# Mutating a nanobody against an OmpA-like domain

The target was an OmpA-like domain-containing protein from Gammaproteobacteria: MHHIRFKWLAASCFLFFITGCSHVPPQPPPPKQYGEFCSQARECKFLTKLHKKKVVVSFYGDAIYLNVASDQLFEGRQTALTVKSADTMEAIADFLSCYQKITIKVTGYSGAFMTDAENQAYGKQQADAVVQYLWKACVHARMIYATSHSLPAGTKDYLVIETNKLP

The starting nanobody was: EVQLVESGGGLVQPGGSLRLSCTTSTSFFFVFLMGWYRQAPGKQRELVASIVVDGSANYADSMKGRFTISRDNARNTVFLEMNNLTTEDTAVYYCNALVPGGLFDDDTYWGQGTQVTVSS

Folding the sequences together gives this model.
Amino acid sequence: MHHIRFKWLAASCFLFFITGCSHVPPQPPPPKQYGEFCSQARECKFLTKLHKKKVVVSFYGDAIYLNVASDQLFEGRQTALTVKSADTMEAIADFLSCYQKITIKVTGYSGAFMTDAENQAYGKQQADAVVQYLWKACVHARMIYATSHSLPAGTKDYLVIETNKLP
Amino acid sequence: EVQLVESGGGLVQPGGSLRLSCTTSTSFFFVFLMGWYRQAPGKQRELVASIVVDGSANYADSMKGRFTISRDNARNTVFLEMNNLTTEDTAVYYCNALVPGGLFDDDTYWGQGTQVTVSS
């Protein structure tokens, strides 16, 4: 009789990385301050990885927006993060780990269905999966929550991860 | 408060072209989605095209091939190029913007509209 036991593994969050930034994404605002848990070099490395994963990062004052197409994270109309999403989600979590005293709002935008209610329910389920991942990744946020919004029918689905600094 | 200002409407002959533009009152905020809707007399408002901040566009089926949407993210400006216009394209064209923003909600903003008239 074989017994298999699963043990809970606590994820440790490493907060410090070092690398220079050689490629700046297109952005209209002036040079930003880097997150307080990362050097400039470390944060630039994470931004470069996000860019390679086609995650669009936008900075507006203290607010940060990460925009990612849902088809990079989910297969078809499913609401569980795929194995293929792991690198993208790790890159997102690594970048967000540079910051503290933030709130994180994850919005699921969907135009996959004919009604607003169906789009909002589906978008919320996608956002919930991302929120659950970020909780487990030990991101330093005071609040991580999910919401959703309907898009015009036929519009490609997106997730927007918005951070705001708390005082 | 965000305001949307449309321009570029007017009178045009069938087969002609127009370029609509719509800009926000300020460019210092994130706009996720911008779009164009239209409402002909006696008809419901309908989507023409929309465009996400990454440049991905969505068109209503009847508009494909004739209309092109684009945006300038630095200026929070959206454009609609309309070609091969017919009298059935006569409508008020409204710009809209979806802004992720306030606590627990996103804000949708609408322009006042610009008249497009295609006369035979």

The site was a face of β-strands with an adjoining loop. The nanobody's CDR1 covered target Tyr60, Tyr65 and Val160, CDR2 met target Tyr158 and the loop around Gly154, and CDR3 reached target Lys105, Tyr109 and His149.

All structures and binding outcomes here were predicted, and none was measured. Numbering runs sequentially along each chain, without an antibody scheme, and residues are the nanobody's unless assigned to the target. Each variant was compared with its parent sequence, the best design so far.

## Phe29Ile, Thr108Ala

Mutating phenylalanine 29 to isoleucine and threonine 108 to alanine was predicted to diminish binding sharply. The original residues only grazed target Tyr60 and His149, respectively, so their contacts did not explain why no reliable pose emerged.

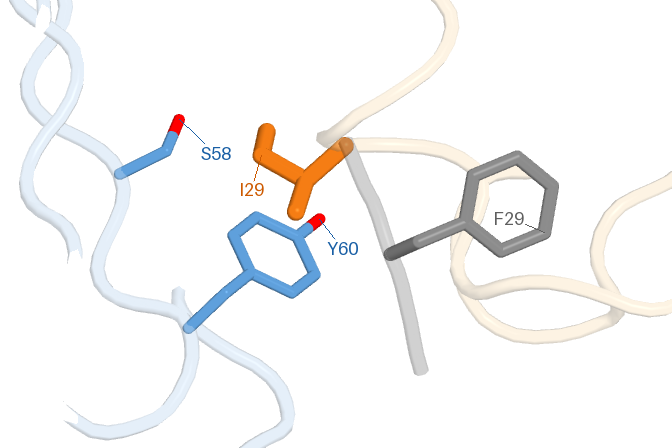
Phe29Ile overlaid on the parent pose near target Ser58 and Tyr60, with the old side chain gray, the new orange and target residues blue. These views use one predicted model apiece and draw its polar contacts as dashes; the discussion ignores those that don't recur across predictions.

## Phe30Gly, Phe32His, Leu98Val

Changing phenylalanine 30 to glycine, phenylalanine 32 to histidine and leucine 98 to valine was expected to hurt badly. Phe30 had rested on target Tyr60 and Tyr65, while Phe32 and Leu98 both met target Tyr109. The variant could not be placed confidently, perhaps because so much hydrophobic surface vanished at once.

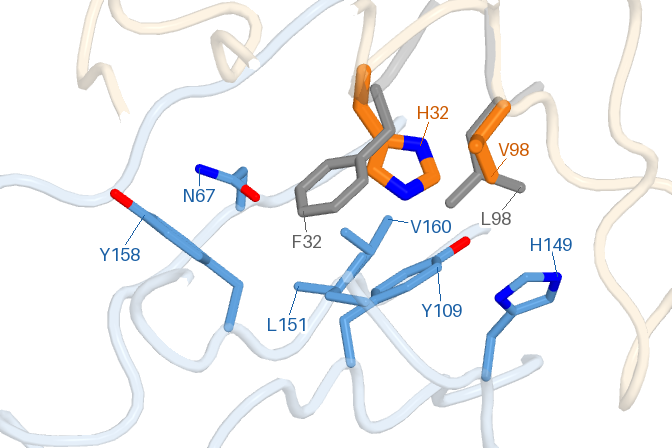
Phe32His and Leu98Val overlaid on the parent pose near target Tyr109, His149 and Tyr158.

## Ser27Asp, Phe30Tyr

Serine 27 to aspartate with phenylalanine 30 to tyrosine was predicted to be beneficial, and this CDR1 variant became the parent sequence. Position 27 lost a glancing contact with target Tyr60. Tyr30 kept the packing against target Ser58, Tyr60 and Tyr65 and added Val160. That extra reach was the likelier source of the gain, though neither mutation was tested alone.

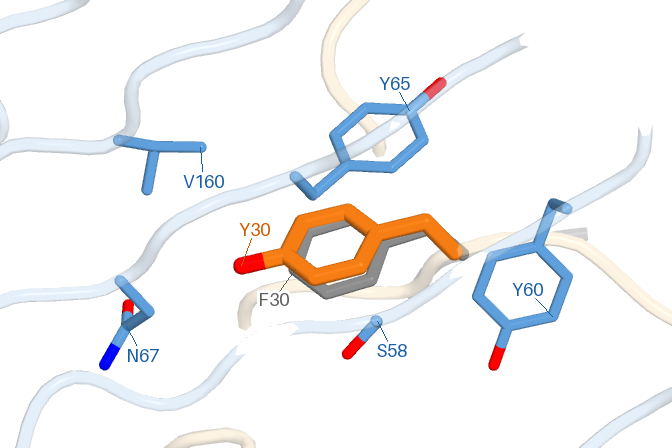
Phe30Tyr among target Ser58, Tyr60, Tyr65 and Val160.

## Phe28Asn, Asn58His, Gly101Arg

Together, phenylalanine 28 to asparagine, asparagine 58 to histidine and glycine 101 to arginine were predicted to be strongly deleterious. Phe28 had brushed target Tyr60, Asn58 had hydrogen-bonded to target Thr155, and the Gly101 backbone had bonded to target Lys105. With no dependable pose, the cause remained unclear.

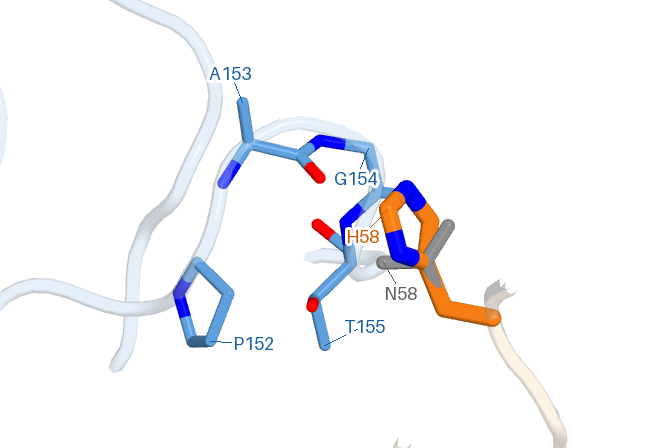
Asn58His overlaid on the parent pose near target Gly154 and Thr155.

## Phe28Asn, Asn58His, Leu103Phe

A variant combining phenylalanine 28 to asparagine, asparagine 58 to histidine and leucine 103 to phenylalanine was predicted to diminish binding greatly. The nanobody sat differently, with positions 28 and 58 disengaged. In CDR3, Leu103 had lain against target Tyr145, whereas Phe103 met target Ala69, Lys156 and Tyr158, suggesting that the larger ring favored another patch.

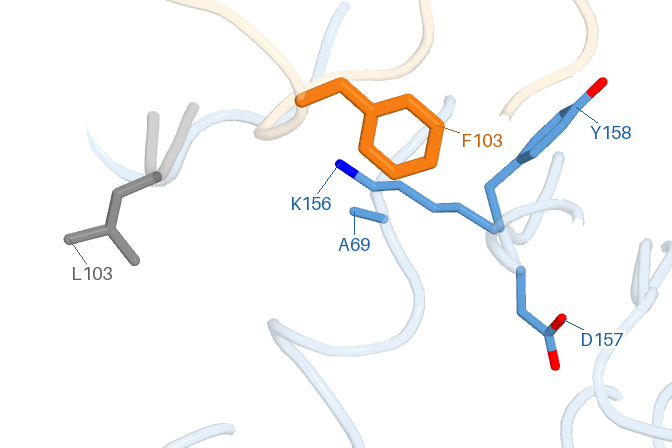
Leu103Phe near target Ala69, Lys156 and Tyr158, with the parent overlaid on the new pose.

## Gly101Asn, Asp106Trp

Glycine 101 to asparagine plus aspartate 106 to tryptophan was expected to hurt severely, and gave no trustworthy pose. The Gly101 backbone had bonded to target Lys105, while Asp106 had formed a salt bridge with that lysine and a hydrogen bond to target Tyr109. Bulky, uncharged tryptophan cannot replace a carboxylate, which probably contributed.

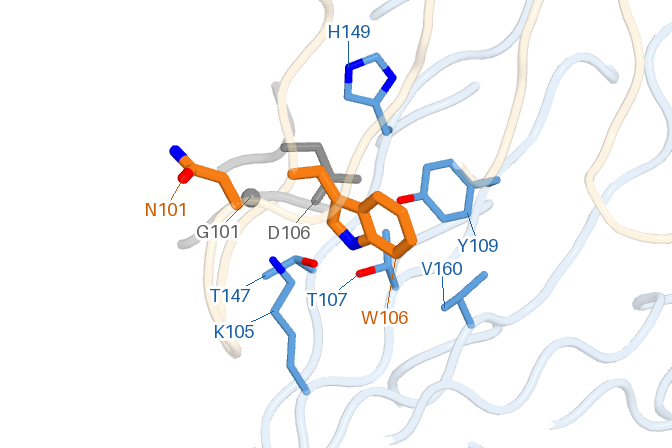
Asp106Trp and Gly101Asn overlaid on the parent pose near target Lys105 and Tyr109.

## Phe28Asn, Asn58His, Asp107Arg

Mutating phenylalanine 28 to asparagine, asparagine 58 to histidine and aspartate 107 to arginine was predicted to boost binding, and all three were carried forward. His58 lay against target Gly154 and Thr155, trading the hydrogen bond to Thr155 for one to the Gly154 backbone. Asn28 remained peripheral, and position 107 had no persistent contact before or after. The first two mutations had also appeared in two much poorer variants, so the new loop contacts alone did not explain the gain.

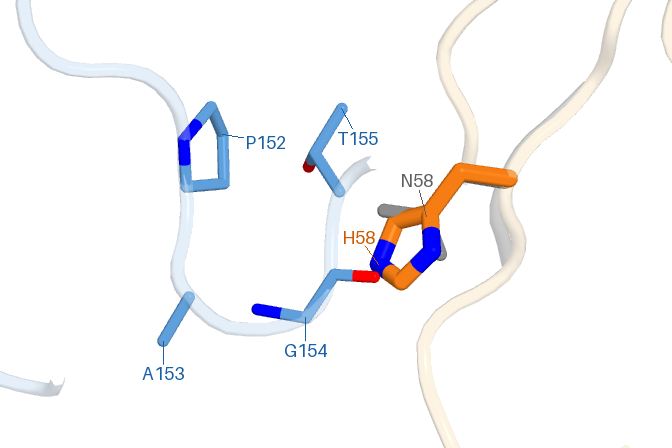
Asn58His beside target Pro152, Ala153, Gly154 and Thr155.

## Tyr30Ile, Gly102Gln

Changing tyrosine 30 to isoleucine and glycine 102 to glutamine was predicted to be highly deleterious. No convincing pose remained. Isoleucine removed the ring that had met target Tyr60 and Tyr65. The Gly102 backbone had bonded to target Lys105, Tyr145 and Glu162, a close approach that a side chain might obstruct.

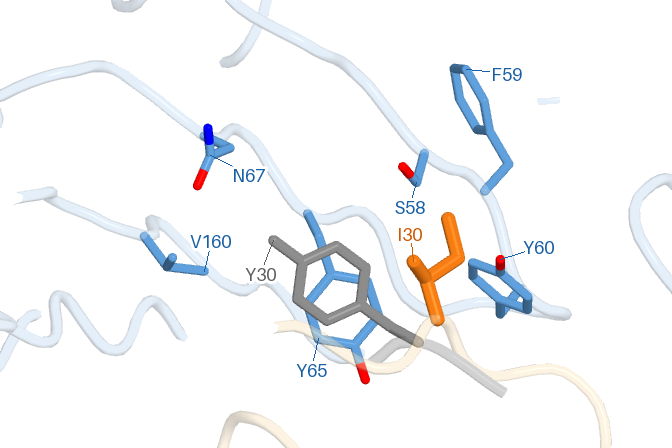
Tyr30Ile overlaid on the parent pose near target Tyr60, Tyr65 and Val160.

## Tyr30Asp, Phe32Gly

With tyrosine 30 to aspartate and phenylalanine 32 to glycine, predicted binding diminished steeply. The two rings had spanned the target from Tyr60 to Tyr158, and the variant had no reliable placement. Putting a charge against the largely aromatic patch at position 30 was plausibly costly.

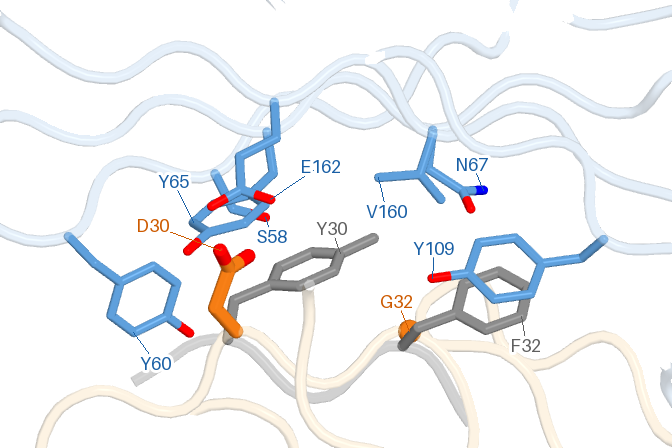
Tyr30Asp and Phe32Gly overlaid on the parent pose near target Tyr60, Tyr65 and Tyr109.

## Asn28Ser, Leu33Ser, Asp54Glu

Asparagine 28 to serine, leucine 33 to serine and aspartate 54 to glutamate were together expected to hurt. Ser28 still skimmed target Tyr60, and Glu54 in CDR2 preserved the hydrogen bond and packing with target Tyr158. Only Leu33's light touch on target Leu151 disappeared, leaving the decline poorly explained.

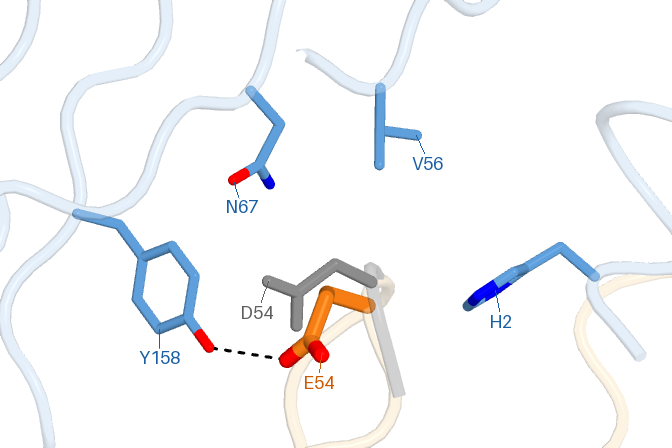
Asp54Glu near target Val56, Asn67 and Tyr158.

## Gly102Asn, Leu103Val, Thr108Ile

In CDR3, glycine 102 to asparagine, leucine 103 to valine and threonine 108 to isoleucine were predicted to be very deleterious. The pose changed, positions 102 and 108 disengaged, and Val103 merely brushed target Lys54. Losing the Gly102 backbone bonds to target Lys105, Tyr145 and Glu162 seemed the likeliest cost.

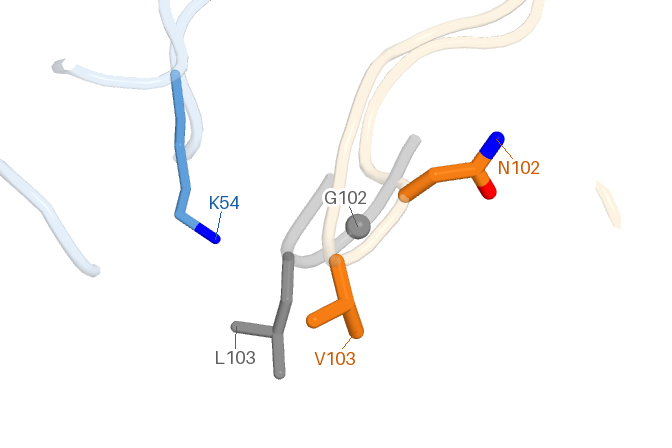
Gly102Asn and Leu103Val with target Lys54, the parent overlaid on the new pose.

## Leu98Phe, Gly102Ala

Pairing leucine 98 to phenylalanine with glycine 102 to alanine was expected to hurt greatly. Leu98 had fitted against target Tyr109 and His149, and Gly102 beside target Lys105. Either enlargement could have crowded CDR3, but the pose was too uncertain to tell.

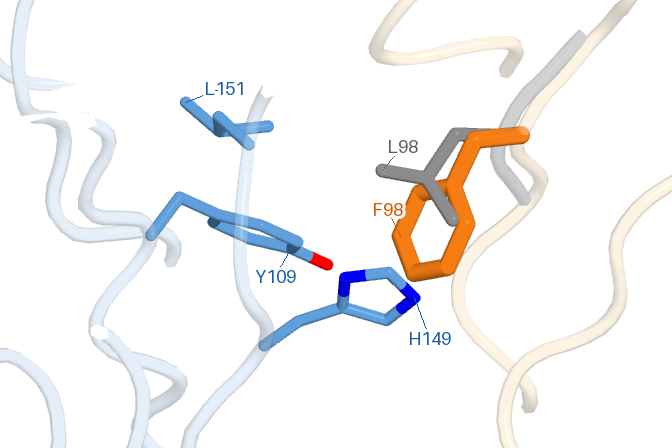
Leu98Phe near target Tyr109, His149 and Leu151.

## Phe29Tyr, Tyr30Val

Mutating phenylalanine 29 to tyrosine and tyrosine 30 to valine was predicted to diminish binding sharply. Tyr29 gained a backbone hydrogen bond to target Tyr60, but the shorter Val30 lost target Ser58 and Val160. Asp106 also left target His149 and came near the like charge of target Glu162. The new bond apparently could not offset these changes.

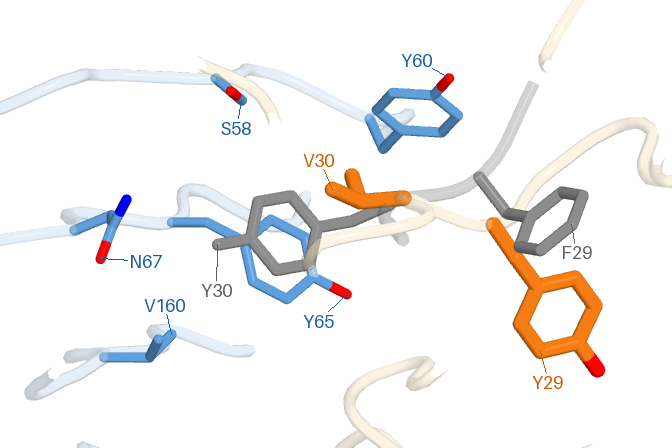
Tyr30Val and Phe29Tyr near target Ser58, Tyr60, Tyr65 and Val160.

## Phe32Ser, Gly101Arg

Phenylalanine 32 to serine with glycine 101 to arginine was expected to help, and both entered the parent sequence. Ser32 gave up packing on target Tyr109, Leu151 and Val160 but hydrogen-bonded to target Tyr158, which Asp54 released. Val53 gained target Val56, while Asp106 lost target His149. Arg101 only grazed target Lys105 and Glu162. A small hydroxyl side chain may have let the loops settle better, though the two mutations' contributions were not separated.

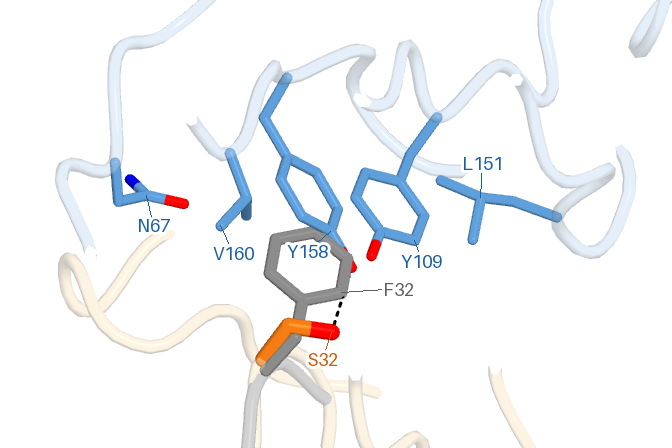
Phe32Ser near target Tyr109, Leu151, Tyr158 and Val160.

## Leu103Asn, Asp106Thr

Changing leucine 103 to asparagine and aspartate 106 to threonine was predicted to be strongly deleterious. Position 103 left target Tyr145, and neutral Thr106 lost both the salt bridge to target Lys105 and the hydrogen bond to target Tyr109. The pose shifted and Gly102 also released that lysine, suggesting that these CDR3 contacts supported one another.

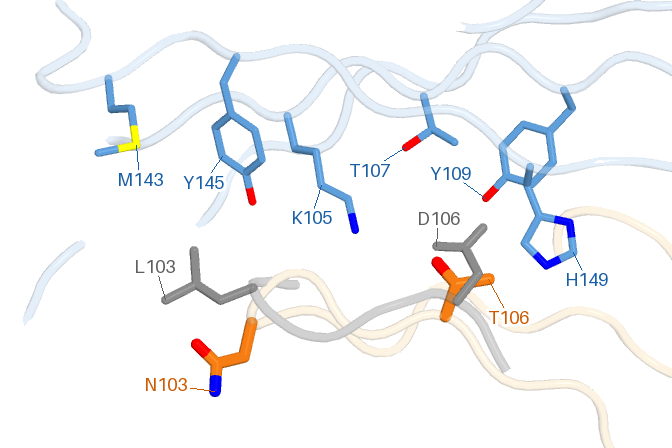
Asp106Thr and Leu103Asn near target Lys105, Tyr109 and Tyr145.

## Phe29Ile, Tyr30Ile, Leu98Asn

Combining phenylalanine 29 to isoleucine, tyrosine 30 to isoleucine and leucine 98 to asparagine was expected to hurt severely, and left no credible pose. Phe29 had been marginal at the interface. More probably, the damage came from losing Tyr30's ring and placing a polar amide where Leu98 had met target Tyr109 and His149.

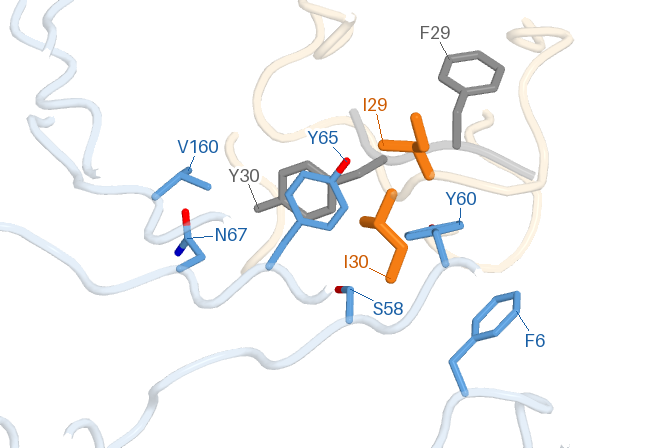
Tyr30Ile and Phe29Ile overlaid on the parent pose near target Tyr60 and Tyr65.

## The resulting design and what the target favors

The best design, predicted to bind far better than the start, carried Asp27, Asn28, Tyr30, Ser32, His58, Arg101 and Arg107: EVQLVESGGGLVQPGGSLRLSCTTSTDNFYVSLMGWYRQAPGKQRELVASIVVDGSAHYADSMKGRFTISRDNARNTVFLEMNNLTTEDTAVYYCNALVPRGLFDDRTYWGQGTQVTVSS

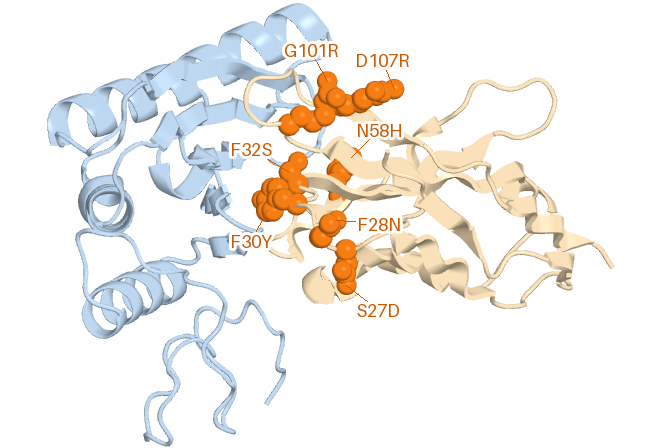
The final complex, with the target pale blue, the nanobody pale orange and mutated side chains as orange spheres.

The predictions favored an aromatic residue at position 30, with tyrosine spanning target Ser58, Tyr60, Tyr65 and Val160. In CDR3 they favored glycine at 102 and aspartate at 106 around target Lys105, with leucines at 98 and 103 against target Tyr109 and Tyr145. Polar side chains suited two other spots, with serine at 32 bonding to target Tyr158 and histidine at 58 to the target's Gly154 backbone.

The changes to avoid were removing the ring at 30, adding a side chain at 102, neutralizing 106 and replacing either leucine. Every such variant was predicted to bind much worse, although mutations always came in groups, so each individual preference remains an inference.